A tryptophan on one helix of the target, a putative endonuclease from Fibrobacter, sits at the center of this binding site, flanked by other hydrophobic side chains and a run of arginines and lysines. A 68-residue minibinder meets it with two helices and a long N-terminal loop.

Target sequence: MRFHNYYVYLLTTSDNSVFYTGVTNDLVRRIVEHKVHLNKGFTDKYNITKLVYYELFHNVDEAIKREKQLKRYPRTWKAHLIASMNAEWNDLSESIGVTKKIIESARNGIGVPGTSPGRQC

Starting binder: QENLNEDGDNIPEEEAPLEDLLNPIRWFIALLARFRREGASRARIRLVERPVRKLQALYRRRVAAAQQ

Nothing here has been measured: all structures and all effects on binding are computed predictions.

At the start, binder residues Glu13, Ala16, Leu21, Pro24 and Leu55 surround that tryptophan, Trp77. The binder's Asp7 and Asp9 pair with target Lys78, and its Asp20 with target Arg72. Each candidate makes substitutions in the current lead, the best binder so far, and is compared with it.

With Asn5Ser+Ile11Glu, the candidate ends up with far worse predicted binding. In the binder's loop, Asn5 rests against target Phe42 and Ile11 grazes target Pro74. The candidate cannot be placed reliably on the target, so its contacts offer no explanation, and neither substitution can be singled out.

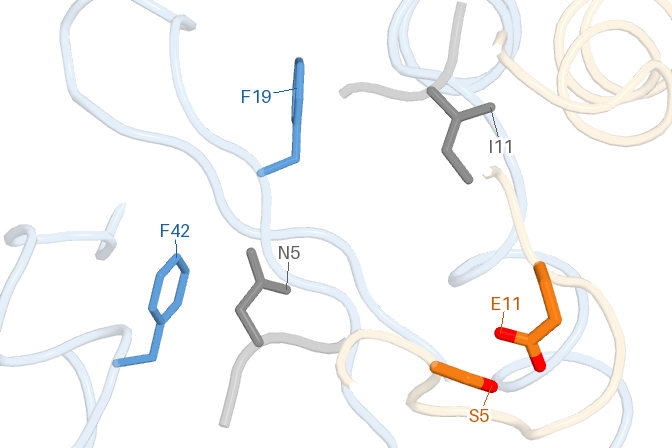
Asn5Ser+Ile11Glu is overlaid on the earlier pose, with old side chains in gray, new ones in orange, and target Phe19 and Phe42 in blue. Only one of the repeated predictions is pictured each time, with dashes for its possible hydrogen bonds; the text follows the consensus of the predictions, so the two can differ.

The computed effect of Trp27Arg+Arg34Ile on binding is strongly unfavorable. On the binder's first helix, Trp27 lies against target Glu55, Arg66 and Leu81, while Arg34 just reaches target Met85. No dependable pose emerges. Trading a broad ring for a positive charge beside target Arg66 is a plausible cause, though Arg34Ile may contribute.

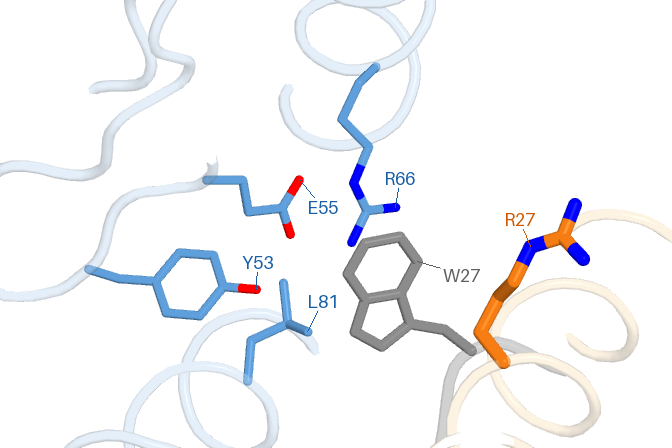
Trp27Arg is overlaid on the earlier pose beside target Tyr53, Glu55, Arg66 and Leu81.

For binding to the target, Leu4Pro+Leu21Val is predicted to be beneficial. On the first helix, the smaller Val21 keeps leucine's contact with target Trp77. In the loop, Pro4 brushes target Phe42, whereas Leu4 has no lasting partner. Proline may stiffen the loop, but its share of the gain is unknown. This candidate becomes the current lead.

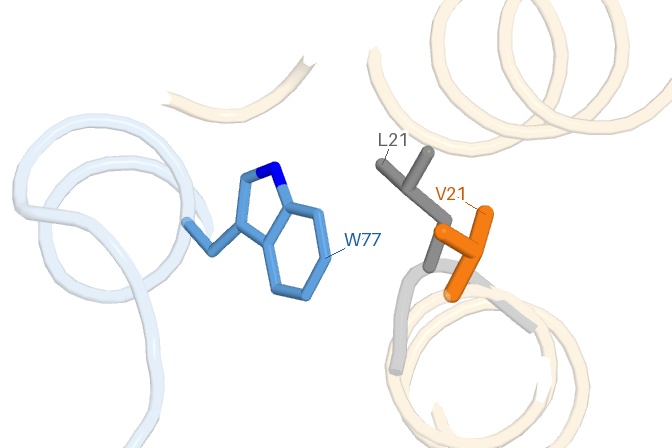
Leu21Val is shown with target Trp77.

With Leu55Ile, the binder is expected to rank below the current lead. Both side chains reach from the second helix to target Trp77, so the contacts do not explain the drop. Isoleucine branches closer to the backbone and may fit the ring less comfortably.

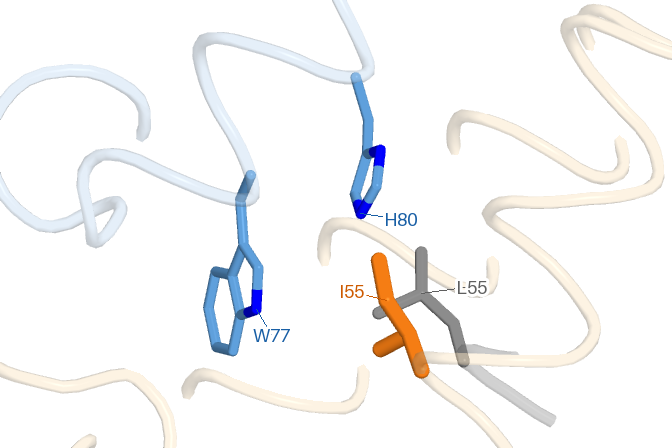
Leu55Ile appears beside target Trp77 and His80.

Set against the current lead, Asn5Trp+Asn23Met is modelled as far worse. Binder Asn23, on the first helix, hydrogen-bonds to target Arg66, Gln69 and Tyr73, and binder Asn5 touches target Phe42. Methionine cannot reproduce those bonds, and tryptophan adds bulk to the loop. Either could matter, but the candidate's placement is too uncertain to tell.

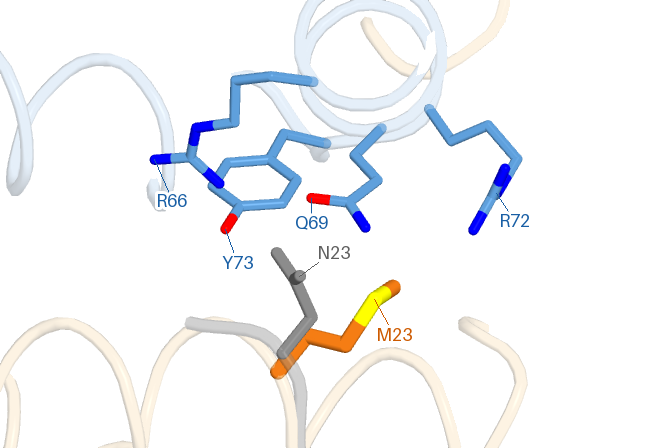
Asn23Met is drawn among target Arg66, Gln69, Arg72 and Tyr73.

The binder bearing Glu2Leu+Phe35Thr is predicted to stick far less well than the current lead. Its loop residue Glu2 only skims target Asn39 beforehand, while Phe35, on the first helix, leans on target Met85. Losing the ring seems the likelier cause, although the substitutions come together and leave no trustworthy pose.

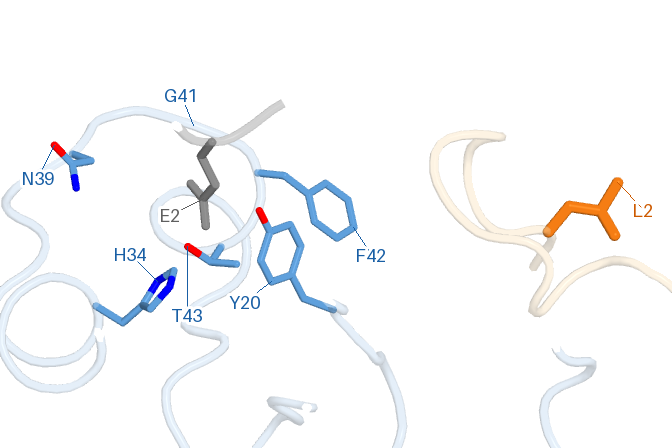
Glu2Leu is overlaid on the earlier pose near target residues including His34, Asn39 and Phe42.

As for Phe35Val alone, predicted binding ends up worse. Valine loses the contact with target Met85, suggesting that this position needs a longer reach. Elsewhere, binder Arg44 gains a hydrogen bond to the backbone of target Ser84, while binder Asp7 loses its packing against target Tyr20 and Thr21.

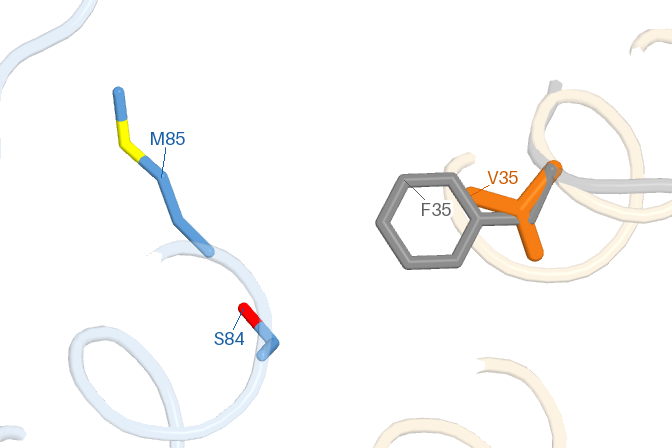
Phe35Val is shown with target Ser84 and Met85.

The modelled effect of Asp20Ile on binding is strongly unfavorable. Isoleucine, on the first helix, touches target Arg72 and Trp77 but cannot keep aspartate's salt bridge to that arginine. The binder shifts: its Pro4 settles against target Phe42, and its Asp7 loses packing with target Tyr20 and hydrogen bonds to target Thr21. The charge pair probably helps hold the binder in register.

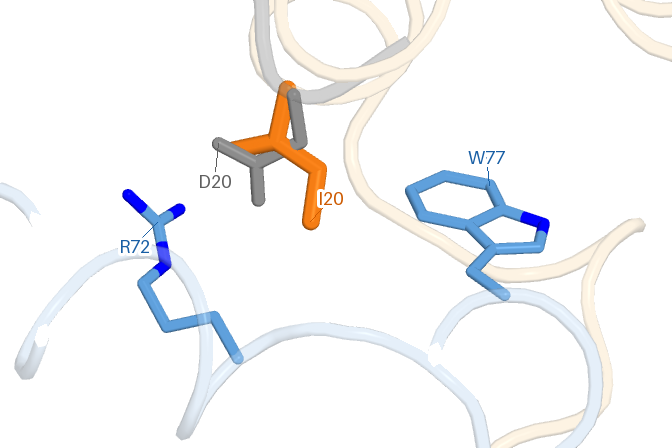
Asp20Ile appears beside target Arg72 and Trp77.

For predicted binding, Asp9Arg is detrimental. In the current lead, loop residue Asp9 lies against target Phe19 and Arg75 and forms salt bridges with target Arg75 and Lys78. Arginine finds no stable partner, presumably because this positive patch repels it.

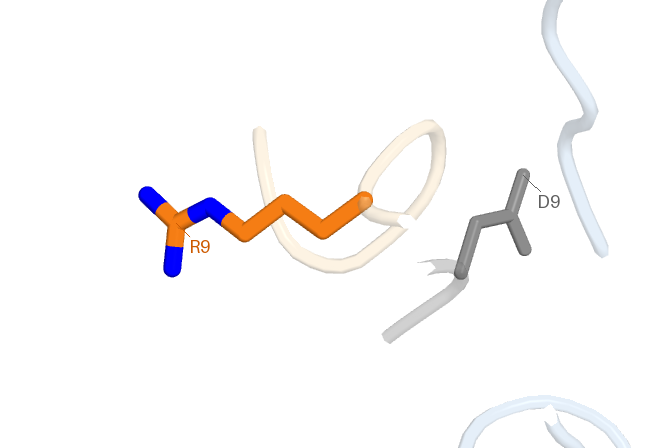
Asp9Arg is shown with the old binder overlaid on the new pose and no target residue near enough to draw.

With Asp9Ser+Pro24Ala, the binder is expected to rank above the current lead. Ser9 gives up the salt bridges but hydrogen-bonds to target Lys78, and its backbone bonds to that of target Arg75. On the first helix, Ala24 keeps proline's contacts with target Tyr73 and Trp77, while neighboring Asn23 loses its hydrogen bond to target Arg66. Serine may seat the loop better, or alanine may steady the helix by restoring a backbone NH. Both are carried forward in the new lead.

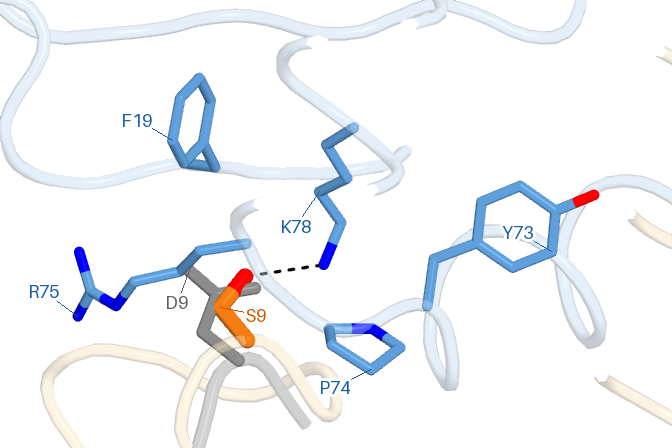
Asp9Ser is drawn among target Phe19, Tyr73, Pro74, Arg75 and Lys78.

Compared with the current lead, Phe35Tyr is computed to bind better. Packing against target Met85 gives way to a hydrogen bond with the backbone of target Ser84. Tyrosine keeps the reach that valine and threonine lack and adds a hydroxyl, which probably accounts for the gain. This candidate takes over as the current lead.

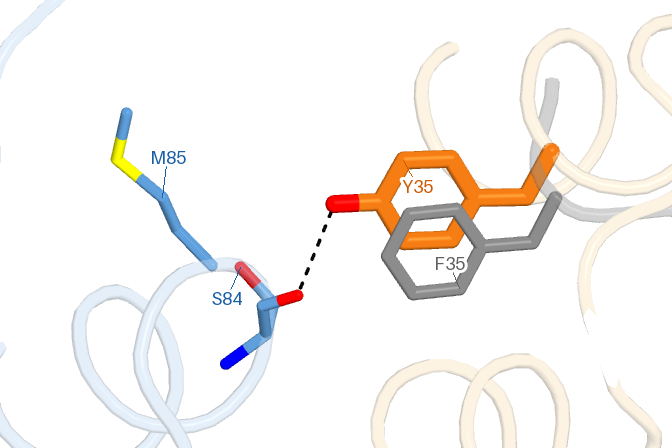
Phe35Tyr is shown with target Ser84 and Met85.

The binder bearing Phe28Asp+Lys54Arg is predicted to hold the target far more weakly than the current lead. Phe28, on the first helix, presses against target His80 and Leu81, whereas aspartate scarcely reaches Leu81. On the second helix, lysine and arginine alike graze target His80. Binder Glu13 also loses its hydrogen bond to target Thr76. Replacing a hydrophobic ring with a charge is the likelier culprit, though it is not tested alone.

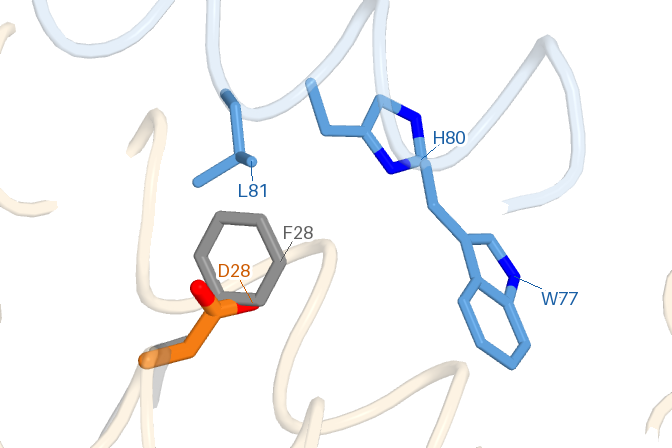
Phe28Asp appears beside target Trp77, His80 and Leu81.

As for Asn10Asp+Leu22Arg, predicted binding ends up about the same. Loop position 10 loses only a glancing touch on target Arg75, and position 22, on the first helix, has no regular partner before or after. Both seem peripheral, and the current lead stays.

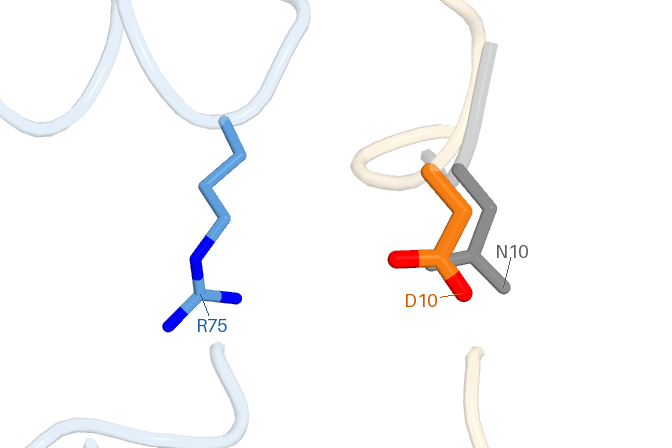
Asn10Asp is shown with target Arg75.

The computed effect of Gly8Leu+Pro51Ala is essentially null. In the current lead's loop, Gly8 lightly touches target Phe19, Arg75 and Lys78, while leucine makes no sustained contact. On the second helix, Ala51 meets target His80 as proline does. Little appears to be lost, and neither substitution is kept.

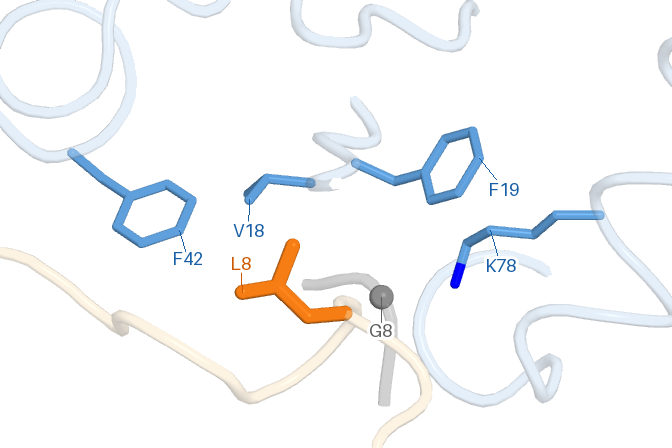
Gly8Leu is drawn near target Val18, Phe19, Phe42 and Lys78.

For binding to the target, Phe28Ile+Leu55Tyr is predicted to be highly detrimental. Ile28 loses target His80 and only brushes target Leu81. Tyr55 keeps target Trp77 and adds packing and a hydrogen bond with His80, while binder Trp27 gains a hydrogen bond to target Glu55. These additions may fail to repay the loss of phenylalanine, or tyrosine may itself fit poorly.

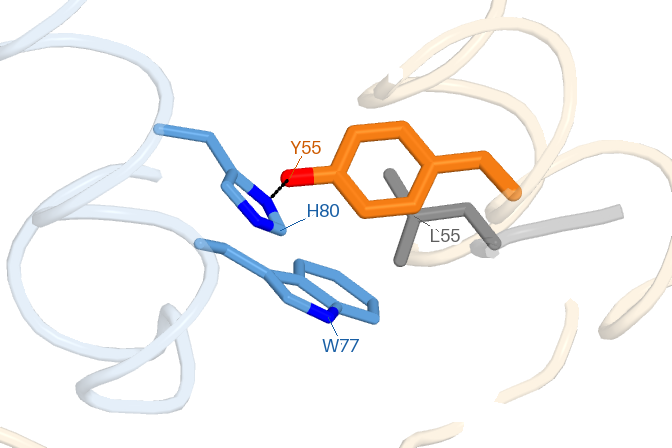
Leu55Tyr appears beside target Trp77 and His80.

With Gly8Ser, the binder is expected to rank alongside the current lead. Serine replaces glycine's faint contacts with a hydrogen bond to target Arg75, which may be worth little more than the bonds to water it displaces. The substitution is not carried forward.

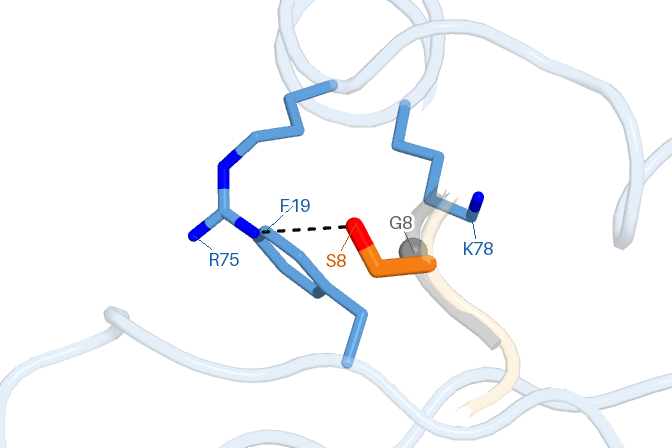
Gly8Ser is shown with target Phe19, Arg75 and Lys78.

Set against the current lead, Val52Ile is modelled as roughly equivalent. Neither side chain engages the target consistently from this spot on the second helix, which may be why the extra carbon matters little. Binder Asp20 gains packing against target Arg72, but the current lead is unchanged.

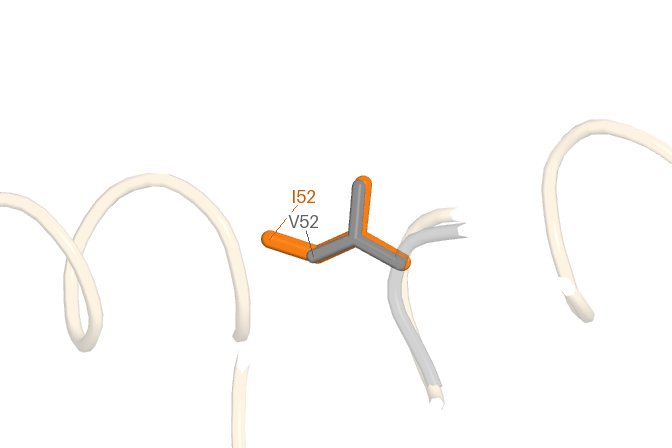
Val52Ile is shown with no target residue near enough to draw.

The best design overall carries Leu4Pro+Asp9Ser+Leu21Val+Pro24Ala+Phe35Tyr. It is predicted to bind far better than the starting binder, and its interface is modelled with confidence.

Final binder: QENPNEDGSNIPEEEAPLEDVLNAIRWFIALLARYRREGASRARIRLVERPVRKLQALYRRRVAAAQQ

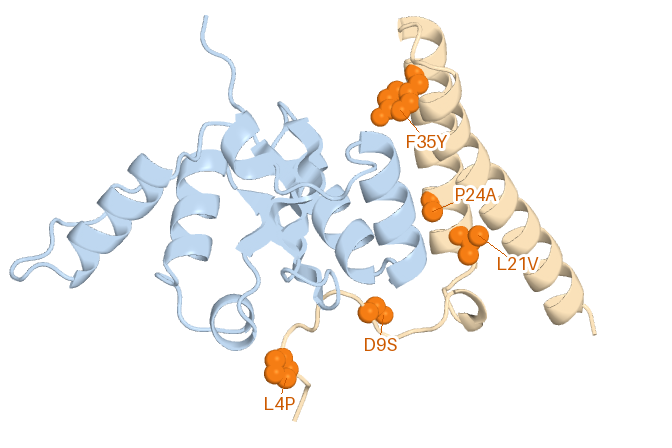
The whole final complex shows the target in pale blue and the binder in pale orange, with side chains that differ from the start as orange spheres.

The predictions favor a binder that surrounds target Trp77 with modest aliphatic side chains, here Ala16, Val21, Ala24 and Leu55, with leucine preferred to isoleucine at 55. They also favor aromatic rings along the binder's first helix: Trp27 against target Glu55 and Arg66, Phe28 against target His80 and Leu81, and Tyr35 reaching the backbone of target Ser84. The evidence at 21, 24, 27 and 28 comes only from paired substitutions.

On the polar side, the favored binder keeps Asp20 paired with target Arg72, Asp7 bonded to target Thr21 and Lys78, and Glu13 bonded to target Thr76 and Trp77. A small polar residue suits binder position 9, while positions 8, 10, 22, 51 and 52 accept the substitutions tried without predicted gain. The predictions argue against putting a positive charge at binder position 9, trading the salt bridge at 20 for hydrophobic contact, and replacing the first helix's interface rings with smaller or charged side chains.